# Swapping side chains on a minibinder for a Burkholderia methyltransferase

The starting design was an 88-residue minibinder that laid its first helix across a loop-rich surface of the target, a SAM-dependent methyltransferase from the Burkholderia cepacia complex. All structures and binding effects described here are computed estimates that only experiments could confirm.

Target sequence: MAYVRELKKLPLPVGCARVPGAYWTPDAAFVDELVKFLCARPVLEVFAGNGYLAAQLAARGVRITATSLFAGHDAHERGVYYNVKELDAVAAVRQEGARHEVLLLSWPTVTPAALAAVEAWGPGRDVVFVGEVTDYAKGHLGGCATDEFFERLAFHHQFKSYKGTMLEAAMVGRLNRGQPGTIRQVT

Starting binder sequence: STKKEENEKILEILNKIERKVSLRISITRHTMRRLQVQLDDLEEEEDSEENEKKMEELRTSLKILENIKKKLYKELAIVQELQKIVRQ

Modelled complex:
Amino acid sequence: MAYVRELKKLPLPVGCARVPGAYWTPDAAFVDELVKFLCARPVLEVFAGNGYLAAQLAARGVRITATSLFAGHDAHERGVYYNVKELDAVAAVRQEGARHEVLLLSWPTVTPAALAAVEAWGPGRDVVFVGEVTDYAKGHLGGCATDEFFERLAFHHQFKSYKGTMLEAAMVGRLNRGQPGTIRQVT
Amino acid sequence: STKKEENEKILEILNKIERKVSLRISITRHTMRRLQVQLDDLEEEEDSEENEKKMEELRTSLKILENIKKKLYKELAIVQELQKIVRQ
Repeated sequence: MAYVRELKKLPLPVGCARVPGAYWTPDAAFVDELVKFLCARPVLEVFAGNGYLAAQLAARGVRITATSLFAGHDAHERGVYYNVKELDAVAAVRQEGARHEVLLLSWPTVTPAALAAVEAWGPGRDVVFVGEVTDYAKGHLGGCATDEFFERLAFHHQFKSYKGTMLEAAMVGRLNRGQPGTIRQVT
Repeated sequence: STKKEENEKILEILNKIERKVSLRISITRHTMRRLQVQLDDLEEEEDSEENEKKMEELRTSLKILENIKKKLYKELAIVQELQKIVRQ
């Protein structure tokens, strides 16, 4: 059972150039495009941080469960923008995955946990990833997840309204059915 | 063992090194981003002796991480050049 801490609820900023505590500030055009893609499907978010993206989606009517580990580096003691349950990503998927139709990872931590969560989520199910991408073929290294994460997901859609650096993307993909440890596209 | 087989083993080693360097770059870059968010948050708060001390610690950490990042990119460039040589 997830344990929800009593954390200060922050108001959504209006007209602000910078959102305190947020890792990045989602553009409204991107959020609107994501909402259309979601098509009323309930969303499970892992690595939700202080919940800013979840709050933006919920304000637009998306049913979303946001989860994160409350490690000190996320500054959760300063408050959250949405009700964020304290769960690691794998536990969140195991407890909540069957009740949701889309898994959302926004700027995950660079650990094996991101791929482990997608593995628990399972093949044939939609995963939305937002962040910096590692792509050896293009020479873009240093993404916000492990090499195996990017190799094990097959991405088939990119959100056109997402605005970021050339290394950033917002994409939809699904877990490949390849064997664990099989490396594809590495030379 | 042929020259081709030797080159394939060397490439396997170089690929493993490249992947380790890539992971360290990822960790370094995204740790820096997190610290920068913390620094930016503190800069928007009212001045205090405690906040100034924390900001100085963050600036020092960011400087160290920048130097580590630069070294990692140099290591990556070397590994990739060696990969090119062996593939010839």

At one end of the interface, binder E18, R19 and S22 met target Y136, D147 and E151. In the middle, binder S26, R29, H30 and R33 faced target Y23, W107, V110, E132 and the G142–G143 loop. At the other end, binder D41, E44 and E45 paired with target R18 and R78. The second helix reached target L141 through binder L76.

A script chose the swaps, and each mutant was built on and compared with the reference, meaning the best design up to that point. Swaps always refer to binder residues.

## Along the first helix

The first mutant combined S26N, H30T and V37Y. Binder S26 had lain against target V110 and hydrogen-bonded to the G143 backbone, H30 had hydrogen-bonded to target Y23 and E132 while touching W107, and V37 had rested on target G21. The mutant ranked far lower and was discarded. It could not be placed reliably on the target, so its contacts are unknown. Crowding at positions 26 and 37 and loss of the histidine ring are all plausible causes.

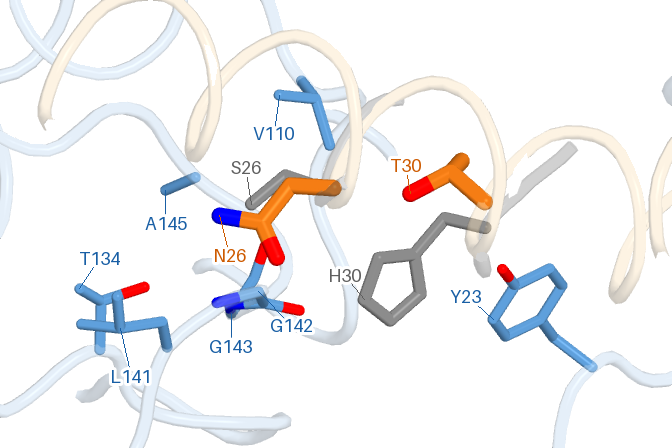
H30T and S26N overlaid on the reference pose near target Y23, V110 and G142, with old side chains in gray, new ones in orange and target residues in blue. These views use one predicted model apiece and draw its polar contacts as dashes; the text goes by what most predictions agree on, which may be fewer bonds.

Next came E12R, D40G and K69L. Binder D40 had leaned on target R18, while E12 and K69 had no lasting contact with the target. Predicted affinity increased, and this mutant became the reference. G40 only grazed target R18, and R12 and L69 stayed out of contact. Elsewhere, binder I25 gained contact with target L141 and S22 settled against target Y136. The hydrogen bond from binder S26 moved from the target backbone at G143 to G142, while R29 lost its own bond there. The helix may have seated slightly differently, but no individual swap can take the credit.

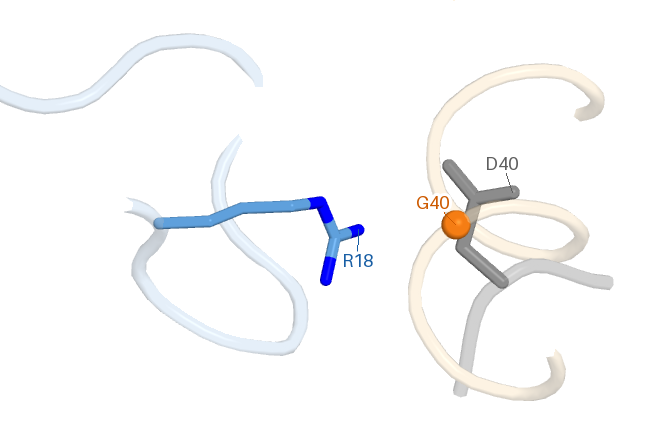
D40G beside target R18.

R19K, S22Y and S26L were then tried together. Binder R19 had formed salt bridges with target D147 and E151, S22 had hydrogen-bonded to target Y136, and S26 had bonded to the target's G142 backbone. The combination was predicted to destabilize the complex severely and was dropped. No dependable binding mode emerged. Replacing closely fitted serines with bulky side chains could have held the helix off the surface, although the lysine may also have contributed.

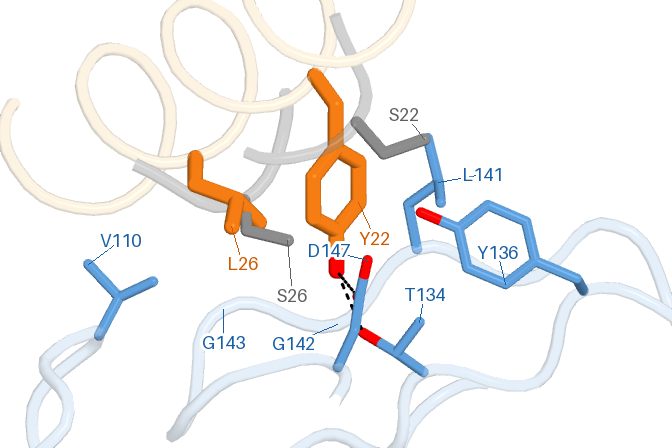
S22Y and S26L among target V110, Y136, L141, G142 and D147.

R19K appeared again, this time with R33F and E44R. Binder R19 had bridged to target D147 and E151, and E44 had touched target R18. Binder R33 had lain along target Y23 and W107, with a hydrogen bond to the Y23 backbone and a salt bridge to E168. This mutant underperformed badly in silico, and its placement was uncertain. Phenylalanine cannot form a salt bridge, and R44 would bring positive charge near target R18, so either might have hurt.

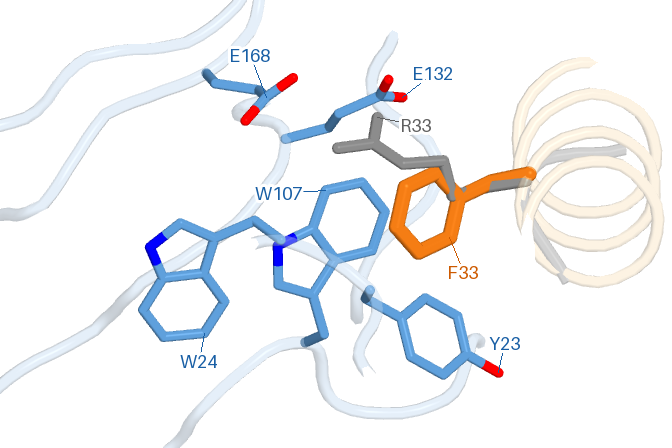
R33F overlaid on the reference pose, with target Y23, W107 and E168.

H30R was tested alone. The binder's histidine had sat among target Y23, T109, V110 and G143, hydrogen-bonding to Y23 and the G143 backbone. Predicted affinity decreased sharply, so H30 stayed. The arginine kept both hydrogen bonds and added others to the target backbone at W107 and P108, but it lost the histidine's packing. Binder E18 also came away from target Y136. This site probably prefers a flat ring to a long, charged chain, and extra hydrogen bonds need not repay a poorer fit.

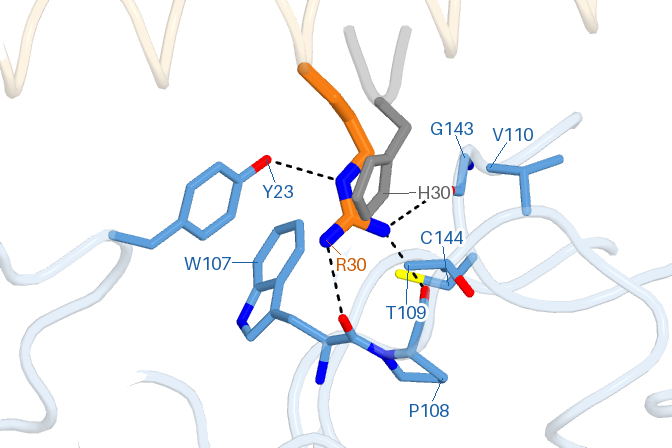
H30R among target Y23, W107, P108, V110 and G143.

## The second helix and the patch around target L141

L76F changed a binder leucine that, in the reference, only brushed target L141. The swap was predicted to stabilize the complex and was carried into the new reference. F76 rested against both target Y136 and L141. Binder Y73 also gained contact with target L141 and S22 gained a hydrogen bond to target D147, although R19 no longer lay against D147, nor S22 against L141. The larger ring probably covered a hydrophobic patch that leucine could scarcely reach.

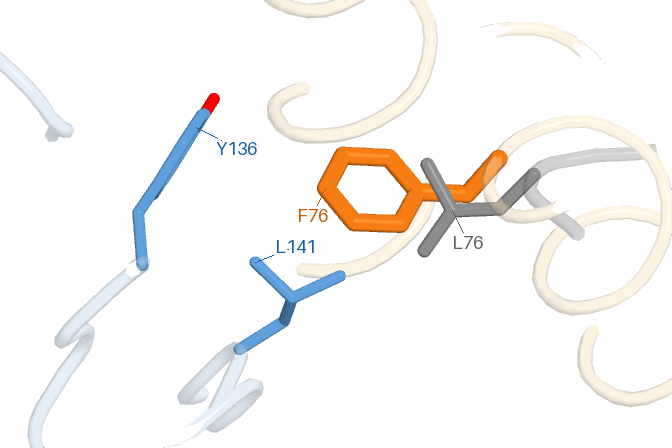
L76F next to target Y136 and L141.

The following mutant carried I25M, R33Y and E44G. Binder I25 had touched target L141, R33 had engaged target Y23, W107 and E168, and E44 had formed a salt bridge with target R18. Together the swaps were predicted to be strongly deleterious, and none was kept. The modelled complex was too uncertain to interpret. The loss of charge pairing at positions 33 and 44 is one possible explanation, but an effect of the methionine cannot be excluded.

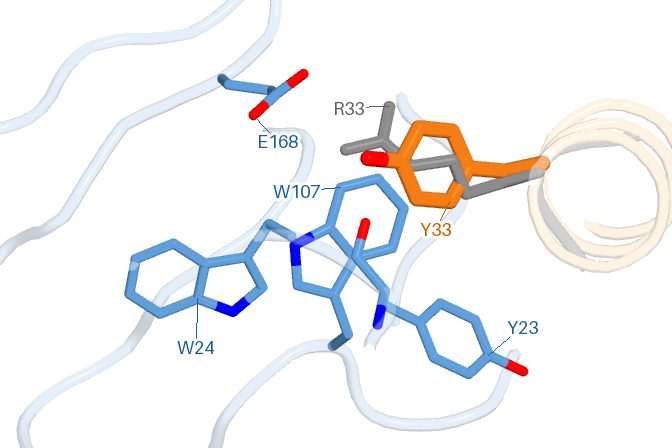
R33Y overlaid on the reference pose, near target Y23, W107 and E168.

## The polar contacts on either side of the center

R19T, S26V and V37Q were introduced together. In the current reference, binder R19 paired with target E148 and E151, S26 still bonded to the target's G142 backbone, and V37 lay over target G21, A22 and Y23. The mutant ranked well below the reference and had no convincing position on the target. Threonine lacks arginine's reach and charge, valine lacks serine's hydroxyl, and glutamine replaces a compact hydrophobic group with a longer polar one. Any of these could account for the drop.

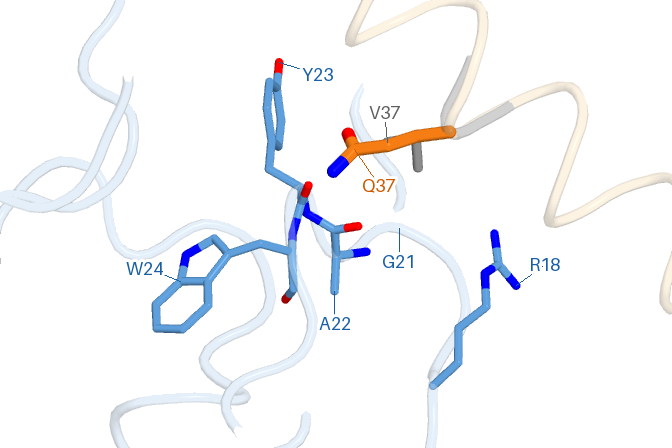
V37Q overlaid on the reference pose, beside target R18, G21, A22 and Y23.

S22V removed a binder hydroxyl that had hydrogen-bonded to target Y136 and D147. The swap was predicted to be neutral, and the reference kept its serine. Valine made hydrophobic contact with target Y136 and L141, while binder R19 lost its bridge to target E148 and E44 lay less closely on target R18. New packing may have offset the lost polar contacts, suggesting that a small side chain of either kind can serve here.

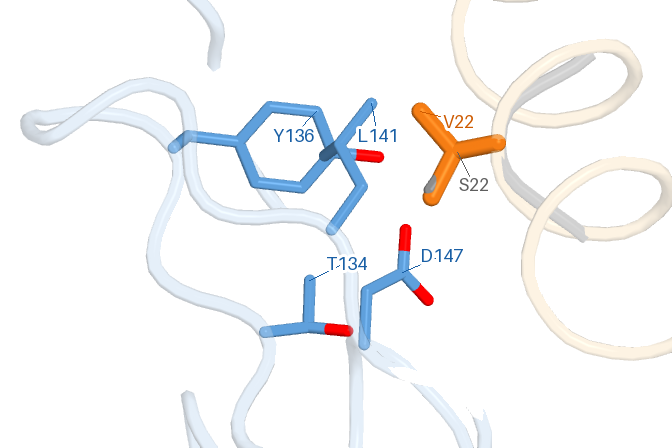
S22V among target Y136, L141 and D147.

Another mutant brought together R19E, R33H and Y73W. Binder R19 had paired with target E148 and E151, R33 had reached past target Y23 and W107 to E168, and Y73 had touched target L141. A large decrease in predicted affinity followed, leaving the reference unchanged. E19 made no persistent contact, H33 retained the contacts with target Y23 and W107 but lost the salt bridge, and W73 still touched target L141. Binder H30 also lost its hold on target Y23, and S22 its packing against target Y136. Charge is a likely cause, since the mutant gave up salt bridges and put a glutamate near an acidic patch.

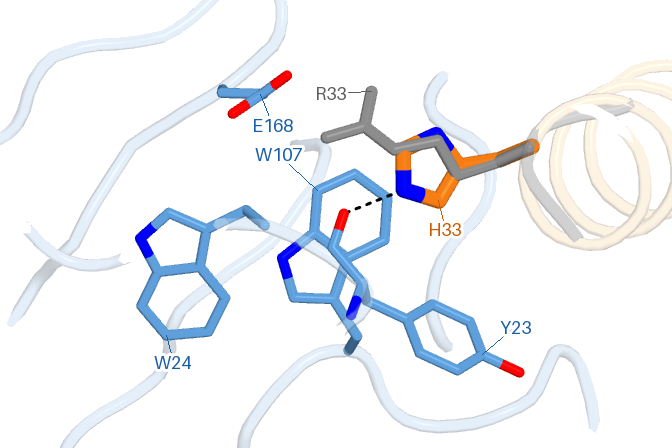
R33H with target Y23, W107 and E168.

G40Q, D41Q and E45A altered the end of the first helix and the adjoining loop. Binder G40 had made only slight contact with target R18, and E45 had paired with target R78. Binder D41 had bridged to both arginines, touched target P20 and hydrogen-bonded to the G21 backbone. These swaps were predicted to be highly destabilizing and were set aside. No trustworthy pose was found. Stripping negative charge from opposite the target's arginines is a reasonable explanation, with the well-connected D41 the main suspect.

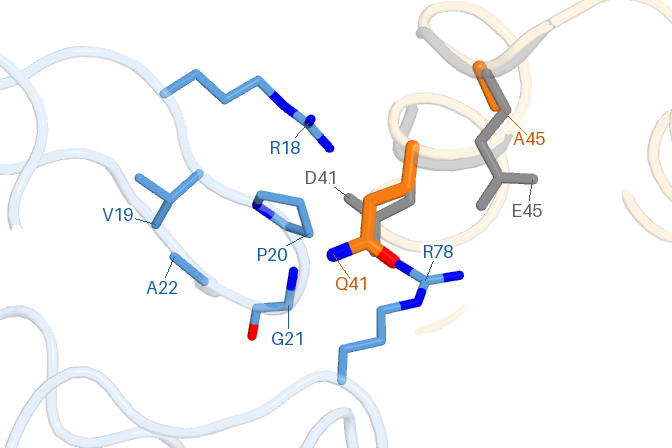
D41Q and E45A overlaid on the reference pose, near target R18, P20, G21 and R78.

## The central contacts and the rim

H30Y, E45Q and F76W touched separate parts of the interface. Binder H30 had nestled against target Y23, V110 and G143, E45 had paired with target R78, and F76 had covered target Y136 and L141. The mutant ranked about level with the reference and did not replace it. Y30 kept the hydrogen bond to target Y23, lost the one to the G143 backbone, and extended its packing to W107 and T109. Q45 let go of the target, and W76 exchanged target Y136 for G139 while retaining L141. Gains and losses may have cancelled, but the result fits a preference for rings at position 30 and suggests that the E45 salt bridge is dispensable.

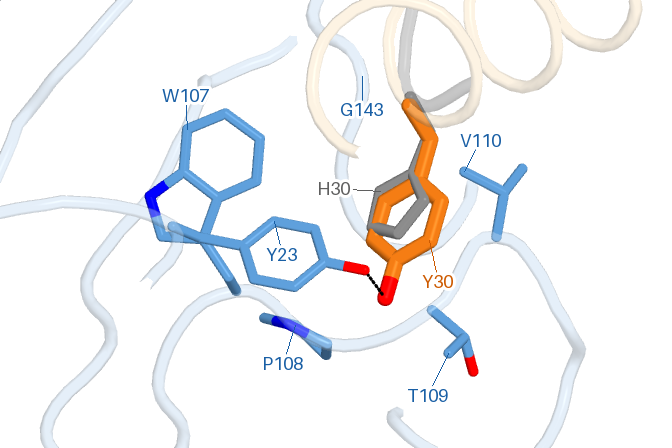
H30Y among target Y23, W107, T109, V110 and G143.

R87I replaced a residue near the binder's C-terminus that had no regular contact with the target. Predicted affinity was essentially unchanged, and the swap was not adopted. Isoleucine made no regular contact either, as expected for a position outside the interface.

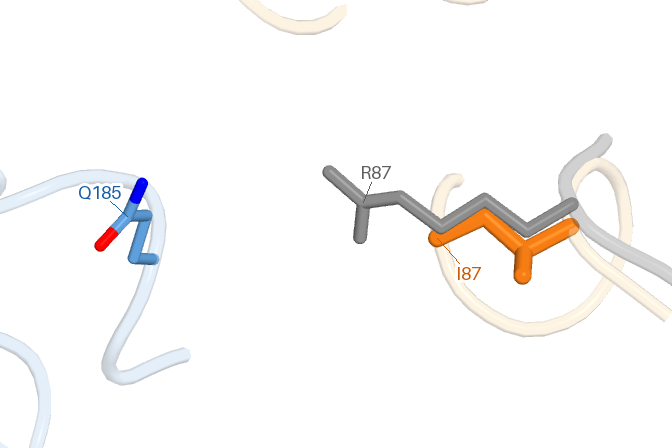
R87I, shown with target Q185.

R29Y replaced a binder arginine that had formed a salt bridge with target E132 and lain against G142 and L167. On its own, this swap was predicted to be severely deleterious, so R29 remained. The mutant had no well-defined binding mode. Tyrosine cannot supply the positive charge, and its rigid ring may fit poorly where the flexible arginine ran past the target's glycine loop.

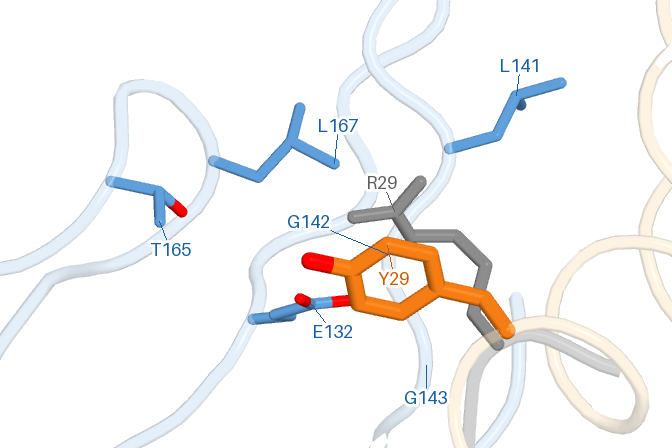
R29Y overlaid on the reference pose, with target E132, G142 and L167.

L23Y enlarged a binder residue that had made only glancing contact with target V110. In silico, the mutant performed much like the reference, which was retained. The new tyrosine did rest against target V110, but a little more contact at the rim apparently added little.

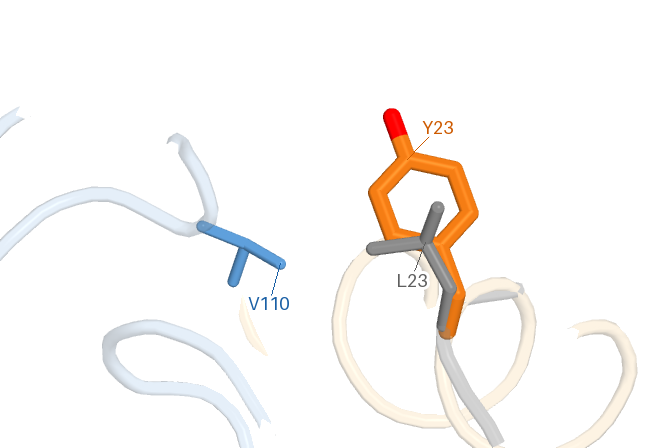
L23Y beside target V110.

E44L removed a binder glutamate that had lain against target R18 and formed a salt bridge with it. The predicted effect was neutral, and E44 was kept. Leucine scarcely reached target R18, and binder H30 lost its hydrogen bond to target Y23. This peripheral salt bridge seems to matter little, which suggests that the earlier mutants containing E44R or E44G suffered for reasons beyond its loss.

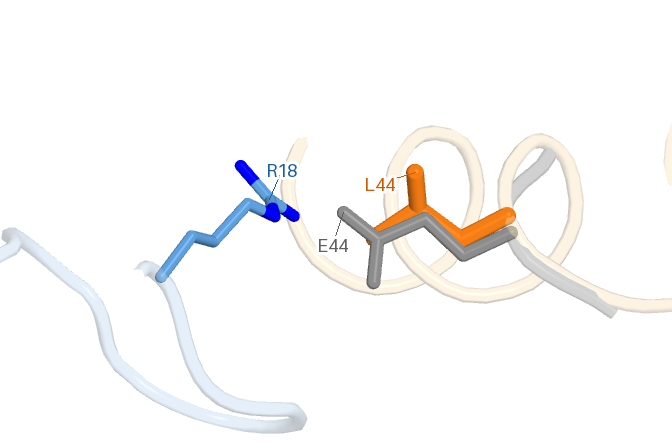
E44L beside target R18.

## What this target wants from a binder

The best design carried E12R, D40G, K69L and L76F. It ranked higher than the starting design, and its interface was predicted with confidence.

Final binder sequence: STKKEENEKILRILNKIERKVSLRISITRHTMRRLQVQLGDLEEEEDSEENEKKMEELRTSLKILENILKKLYKEFAIVQELQKIVRQ

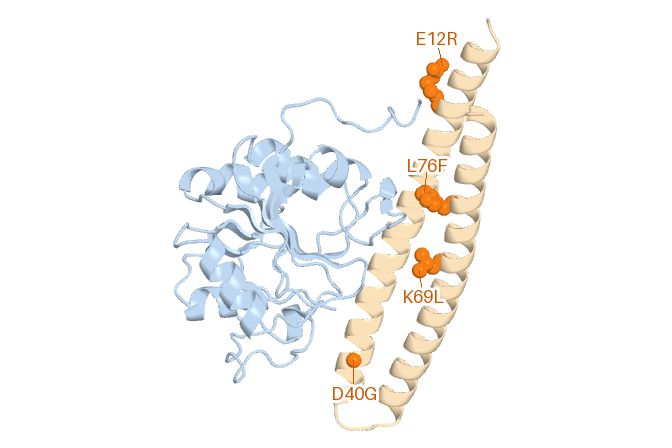
The whole final complex, with the target in pale blue, the binder in pale orange and side chains that differ from the start as orange spheres.

Single swaps give the firmest guidance. The predictions favor arginine at binder position 29, facing target E132, and a ring at position 30, between target Y23 and V110. Histidine served there, and tyrosine appeared compatible. At binder position 76, they favor phenylalanine over leucine for covering target Y136 and L141.

Combined swaps give weaker support for keeping binder R19 opposite target E148 and E151, R33 opposite target E168, and D41 between target R18 and R78. The same holds for the small S26 against the target's glycine loop and the compact V37 over target G21. Every mutant that changed one of these positions ranked far lower, but each also changed something else.

Binder position 22 accepted serine or valine, and positions 23, 44, 87 and probably 45 left room for variation. Overall, the predictions favor a helix that matches the target's charged patches and fits closely along its loops. They argue against tyrosine at 29 and arginine at 30, and more tentatively against added bulk at 26 or the loss of charge at 19, 33 and 41.